The target is an ApeI dehydratase-like domain-containing protein from Gammaproteobacteria.

Target sequence: MTKLIKTQPQLLKCEQTEQGYQLSLFVPKDLDYFNGHFKDGPILAGVVQLDWAIAAICKQYNIQFAVKNVEVLKFQVVITPGLTMVLAIEQKALNKYVFSYRSAKGQHASGRIVFESVA

Starting minibinder: DLEEAEKKIYRFLYGYPHFEEKYGISFSQLVKNTEVYGKSFKDIVKEFIKKKGLSEEELEEYIKKRSIELLEKNR

Predicted structure:
Amino acid sequence: MTKLIKTQPQLLKCEQTEQGYQLSLFVPKDLDYFNGHFKDGPILAGVVQLDWAIAAICKQYNIQFAVKNVEVLKFQVVITPGLTMVLAIEQKALNKYVFSYRSAKGQHASGRIVFESVA
Amino acid sequence: DLEEAEKKIYRFLYGYPHFEEKYGISFSQLVKNTEVYGKSFKDIVKEFIKKKGLSEEELEEYIKKRSIELLEKNR
Repeated sequence: MTKLIKTQPQLLKCEQTEQGYQLSLFVPKDLDYFNGHFKDGPILAGVVQLDWAIAAICKQYNIQFAVKNVEVLKFQVVITPGLTMVLAIEQKALNKYVFSYRSAKGQHASGRIVFESVA
Repeated sequence: DLEEAEKKIYRFLYGYPHFEEKYGISFSQLVKNTEVYGKSFKDIVKEFIKKKGLSEEELEEYIKKRSIELLEKNR
């Protein structure tokens, strides 16, 4: 099985806001996710965007619980190598968090992550 | 190299085997809850299944295998 080594965005800045956090990210051109993509130009796959958002939420909110479900996932504008963008994350309920990716090109993606909780 | 329907699938699912292993979120949950470039992913999958004559389970296995092939080909 192929092992992925270069898999992370470069974190440029993390700001706490009234609503949550905004992370300024740079998408390195040499990510392993861009291997094997289409000739016309690589894009960052939606599941990778989702992975980065979940990891950011878990880190910033110190979440110990597993992901239960994903909801209202929308991928609207492709993310390409070399892009600088902002990942915004916000808690909406005890076990629900929203994310969005935005740049000068507009909104790239958004969704809601539902975590398991202690009943 | 890839037909357009397959390209639409991989714009979302490239890397899928690693994501499922990490989070345990099923293919069905992802298909059910996702819109890709203005179209529900469920509809994209239905179109592809119809063109290929696959079941949803066969499609999932196809995507996993193809994702690995693509990742390995360019390393």

All structures and outcomes here are computed predictions, untested by experiment.

Problem: What does the swap Tyr16Glu, in the starting binder's second helix, do?

Solution: It is predicted to destabilize the complex greatly. Tyr16 only grazes target Val47. Glutamate gains a hydrogen bond to target Tyr33 but brings its negative charge near target Asp51, and repulsion probably outweighs the gain. The starting design remains the running best.

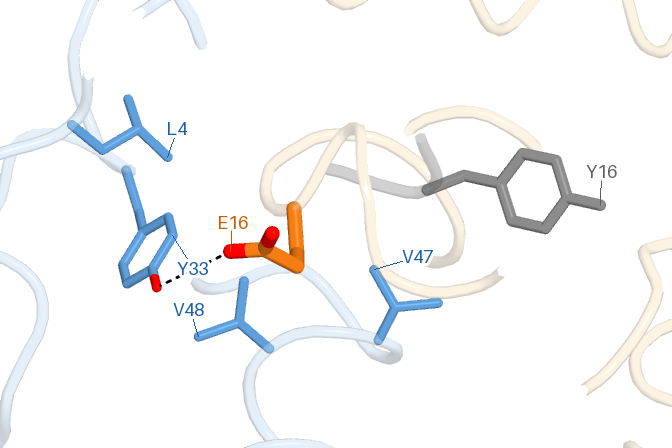
Tyr16Glu near target Leu4, Tyr33, Val47 and Val48, with the old side chain overlaid in gray, the new in orange and the target in blue. The close-ups each come from a single predicted structure, whose polar contacts are dashed; the text goes by what most predictions agree on, which may be fewer bonds.

Problem: How does Leu30Ala, in the third helix, fare?

Solution: This swap is predicted to be very harmful and is dropped. Leu30 lightly touches target Val47, Leu50, Val70 and Leu73, while alanine makes no lasting contact. Leucine may fill space over this hydrophobic patch or support the binder's own fold.

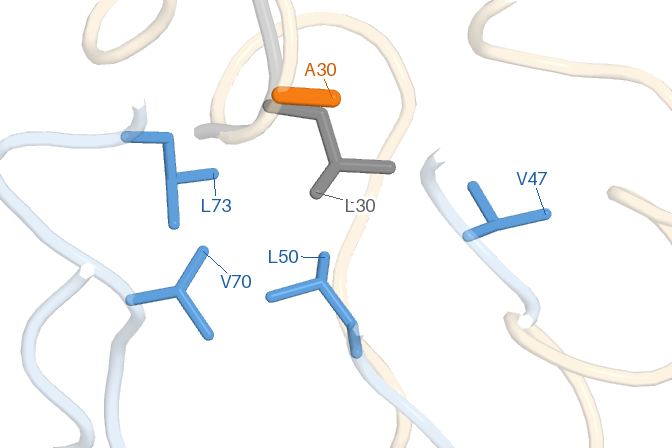
Leu30Ala beside target Val47, Leu50, Val70 and Leu73.

Problem: What follows from Phe12Leu in the first helix together with Arg75Lys at the binder's tail?

Solution: The pair is predicted to be harmless but no improvement, so it is not kept. Leucine preserves the backbone hydrogen bonds to target Gly46 and Val47 and still rests against Gly46 and Phe75, though no longer against Val47. Lys75 trades a salt bridge with target Asp32 for contact with Thr2 and a hydrogen bond to the Lys3 backbone.

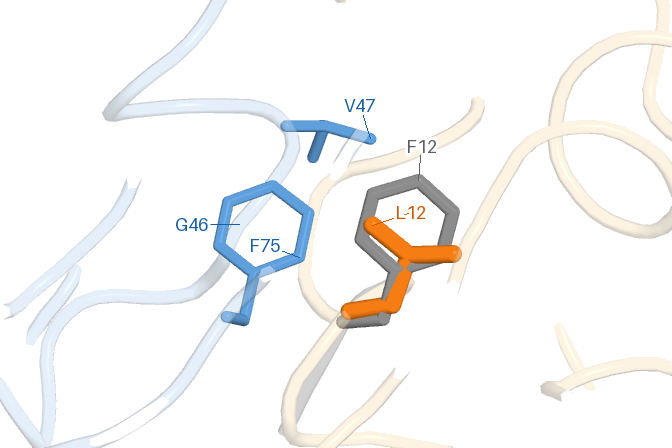
Phe12Leu with target Gly46, Val47 and Phe75.

Problem: Does Glu72Ile, in the fifth helix, matter?

Solution: The predicted effect is neutral, and the running best stands. A hydrogen bond to target Thr2 gives way to packing against the same residue. Threonine has both a hydroxyl and a methyl group, which may let it accept either partner.

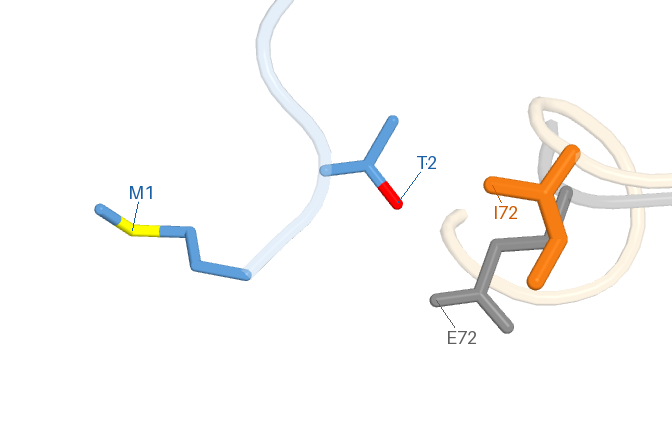
Glu72Ile next to target Met1 and Thr2.

Problem: What happens when Phe12Ala is combined with Asn33Tyr in the third helix?

Solution: Strong destabilization is predicted, and both swaps are discarded. Ala12 keeps its backbone hydrogen bonds but stops nestling against target Gly46 and Val47. Tyr33 loses asparagine's packing against target Val70 and its hydrogen bond to that backbone. Either swap could be responsible.

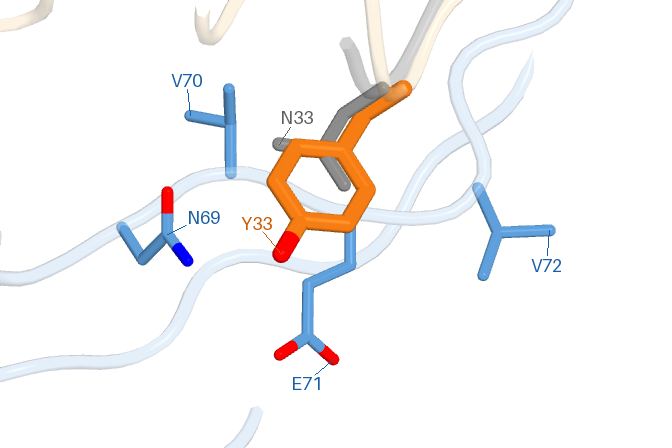
Asn33Tyr along target Asn69, Val70, Glu71 and Val72.

Problem: And Asn33Trp on its own?

Solution: It is predicted to be harmful, so Asn33 stays. Tryptophan leans on target Val70 but loses the contact with Glu71 and the hydrogen bonds to the Val70 and Leu73 backbones. This strand edge seems to suit a small amide better than a bulky ring.

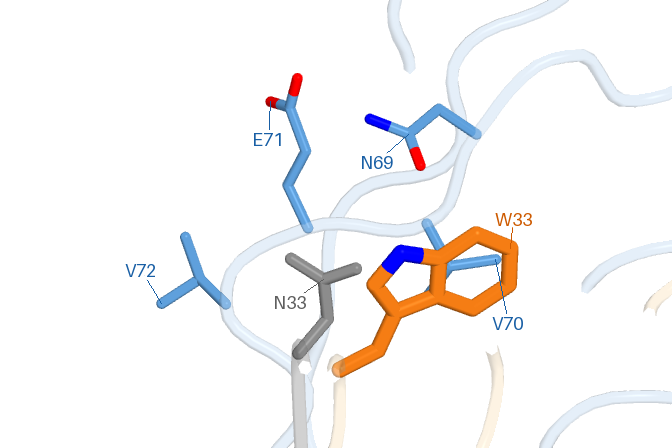
Asn33Trp beside target residues Asn69 through Val72.

Problem: What does Tyr23Arg do in the second helix?

Solution: This swap is predicted to stabilize the complex and enters the running best. Tyrosine hydrogen-bonds to the side chain and backbone of target Asp51. Arginine keeps the bond to the backbone, forms a salt bridge with the side chain and still lies against target Ile54, though it leaves Val67. Elsewhere, binder Lys22 settles against Asp51, and binder Glu21 and Ile68 reach target Met1. A more polar side chain may suit this acidic spot, but the salt bridge need not be the cause.

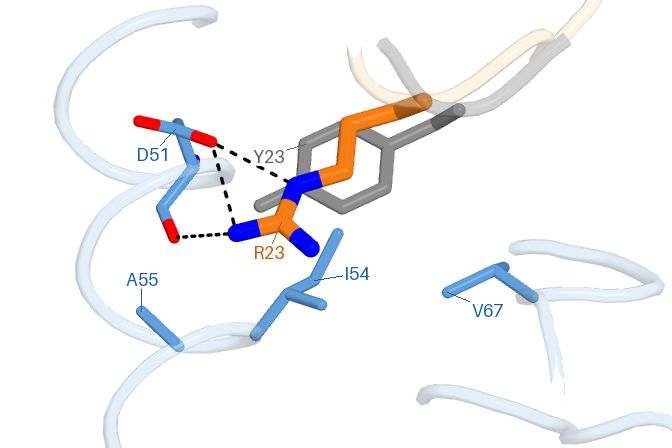
Tyr23Arg among target Asp51, Ile54, Ala55 and Val67.

Problem: With Arg23 in place, how do Asn33Met and the loop swap Tyr37Lys fare together?

Solution: They are predicted to be very harmful, and neither is kept. Methionine cannot make asparagine's side-chain hydrogen bond to the target Val70 backbone. Lys37 retains the backbone pairing with target Phe75 and touches Gln76, but loses the ring's packing against Phe75, Val77 and Val78. This trial cannot divide the blame.

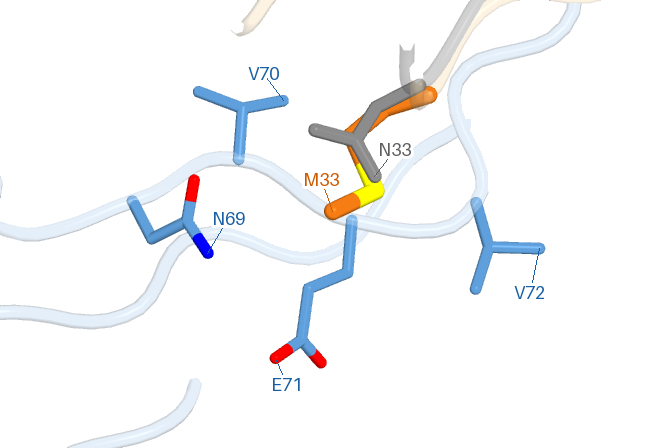
Asn33Met facing target Asn69, Val70, Glu71 and Val72.

Problem: What comes of Leu13Phe in the first helix?

Solution: The larger residue is predicted to destabilize the complex and is set aside. Both side chains merely brush target Val47, so direct contacts do not explain the result. Binder Lys7 loses packing with target Phe38, and binder Tyr37 with target Phe75 and Val77, perhaps because the ring shifts the binder.

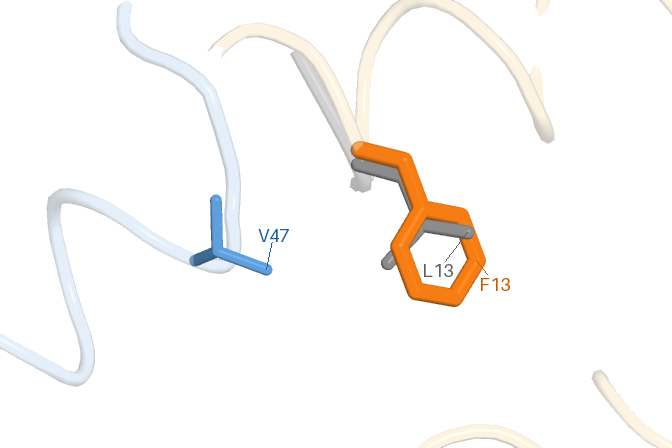
Leu13Phe near target Val47.

Problem: How about Leu30Val with Thr34Met in the binder's strand?

Solution: The prediction is severe harm, leaving the running best unchanged. Val30 loses leucine's light touch on target Leu50 and Val70, while Met34 covers target Leu73 and Phe75 as threonine does. Binder Phe12 and Tyr37 also lose some packing. The result echoes Leu30Ala, although methionine may contribute.

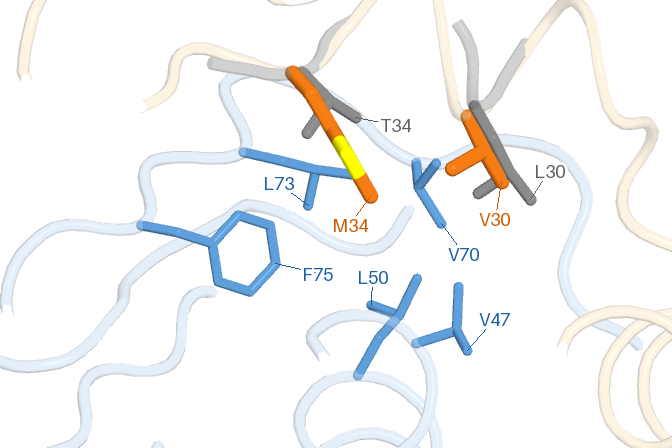
Leu30Val and Thr34Met with target Val47, Leu50, Val70, Leu73 and Phe75.

Problem: What is the effect of His18Asn in the second helix?

Solution: It is predicted to be harmful and is not carried forward. In the running best, His18 sits against target Met1 and Leu4 and hydrogen-bonds to the Thr2 backbone. Asparagine only skims Thr2 and Leu4, suggesting that it lacks the reach and surface of a ring.

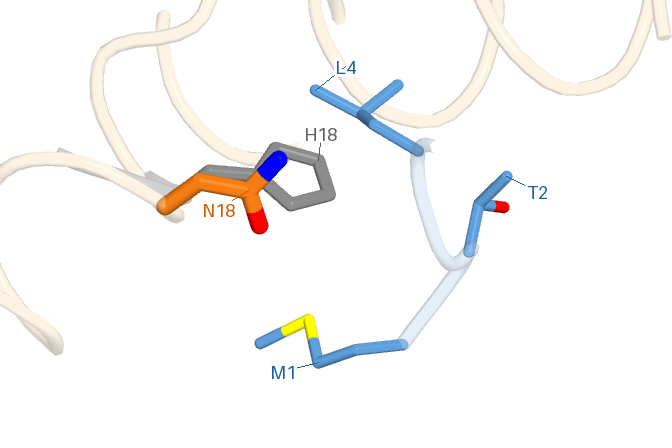
His18Asn beside target Met1, Thr2 and Leu4.

Problem: How does the complex respond to Tyr37Asp?

Solution: The swap is predicted to be harmless, without a gain that would displace Tyr37. Aspartate gives up packing along target Phe75 through Val78 but keeps the backbone pairing with Phe75. Binder Arg11 may compensate, as it now touches target Val78 and hydrogen-bonds to the Gln76 backbone.

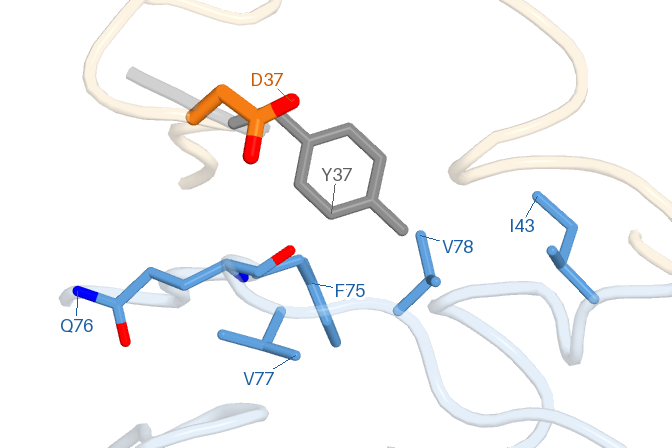
Tyr37Asp near target Ile43 and Phe75 through Val78.

Problem: And the uncharged counterpart, Tyr37Asn?

Solution: Predicted stability is again about level with the running best, which stays. The same packing disappears, the backbone bond survives, and binder Arg11 makes the same new contacts. Position 37 apparently depends more on its backbone than on its ring.

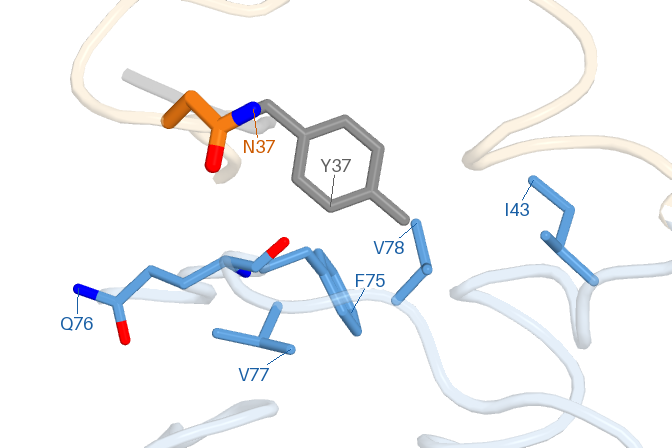
Tyr37Asn with target Ile43 and Phe75 through Val78.

Problem: What does Lys22Leu do in the second helix?

Solution: Leucine is predicted to destabilize the complex, so lysine remains. Lys22 lies against target Asp51 and forms a salt bridge with it, whereas leucine finds no steady partner. The bridge from binder Lys7 to target Asp40 also goes. A hydrocarbon side chain presumably offers the carboxylate little.

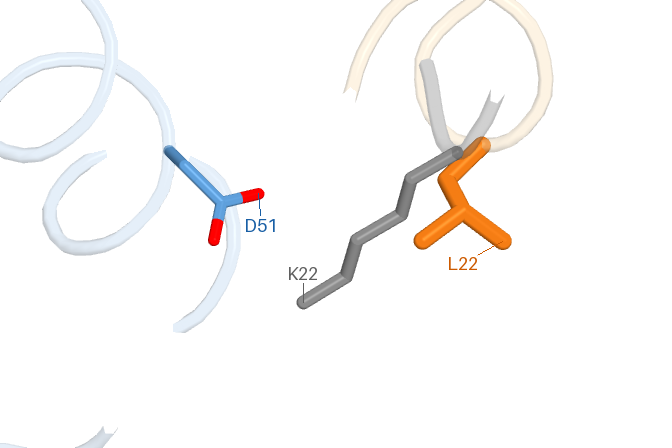
Lys22Leu opposite target Asp51.

Problem: What happens next door with Arg23His?

Solution: This trial is predicted to be harmless, with no advantage over Arg23, which is retained. Histidine hydrogen-bonds to target Asp51 in place of the salt bridge and the bond to its backbone, and still touches Ile54. A salt bridge therefore seems optional here.

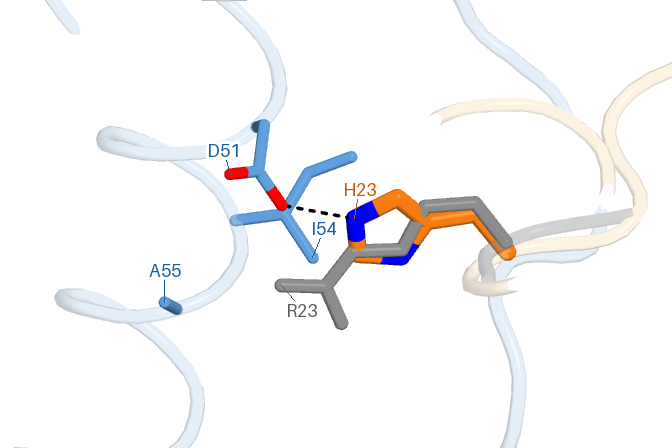
Arg23His beside target Asp51, Ile54 and Ala55.

Problem: What do Tyr10Phe, in the first helix, and His18Tyr do together?

Solution: The pair is predicted to be helpful and joins the running best. Phe10 keeps tyrosine's packing against target Phe38 and its backbone hydrogen bond to target His37. Tyr18 preserves histidine's contacts and adds packing against target Thr2. Elsewhere, binder Gln29 gains a hydrogen bond to the target Val70 backbone, while binder Glu21 leaves target Met1 and binder Tyr37 leaves target Val77. The larger ring at 18 is a plausible cause, but neither swap is tested alone.

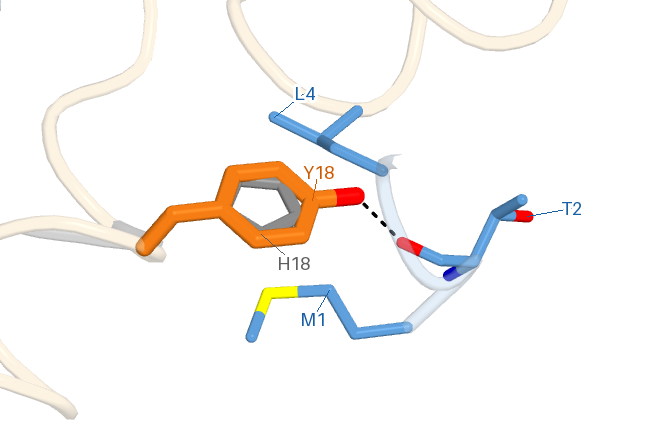
His18Tyr with target Met1, Thr2 and Leu4.

The best design overall carries Tyr10Phe, His18Tyr and Tyr23Arg, which together are predicted to stabilize the complex greatly relative to the start.

Final sequence: DLEEAEKKIFRFLYGYPYFEEKRGISFSQLVKNTEVYGKSFKDIVKEFIKKKGLSEEELEEYIKKRSIELLEKNR

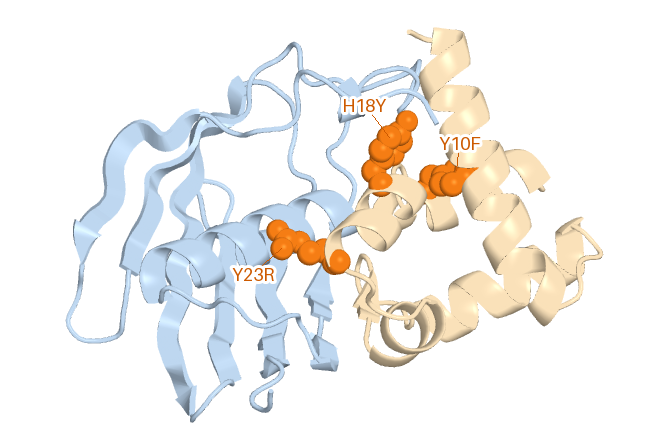
The final complex, with the target pale blue, the binder pale orange and the side chains from Tyr10Phe, His18Tyr and Tyr23Arg as orange spheres.

The predictions favor a binder that covers the target's hydrophobic patch around Val47, Leu50 and Phe75, using Phe19, Leu30 and phenylalanine or leucine at 12. Facing target Asp51, they favor Lys22 and arginine or histidine at 23. Rings suit binder position 18, against the target's first residues, and position 10, against target Phe38. Along the target strand from Val70 to Phe75, the modelled hold comes from binder Asn33 and the backbones of positions 35 and 37, with some side-chain freedom at 37.

The predictions disfavor an acid at binder position 16, leucine at 22, a smaller residue at 18 or 30, and extra bulk at 13 or 33.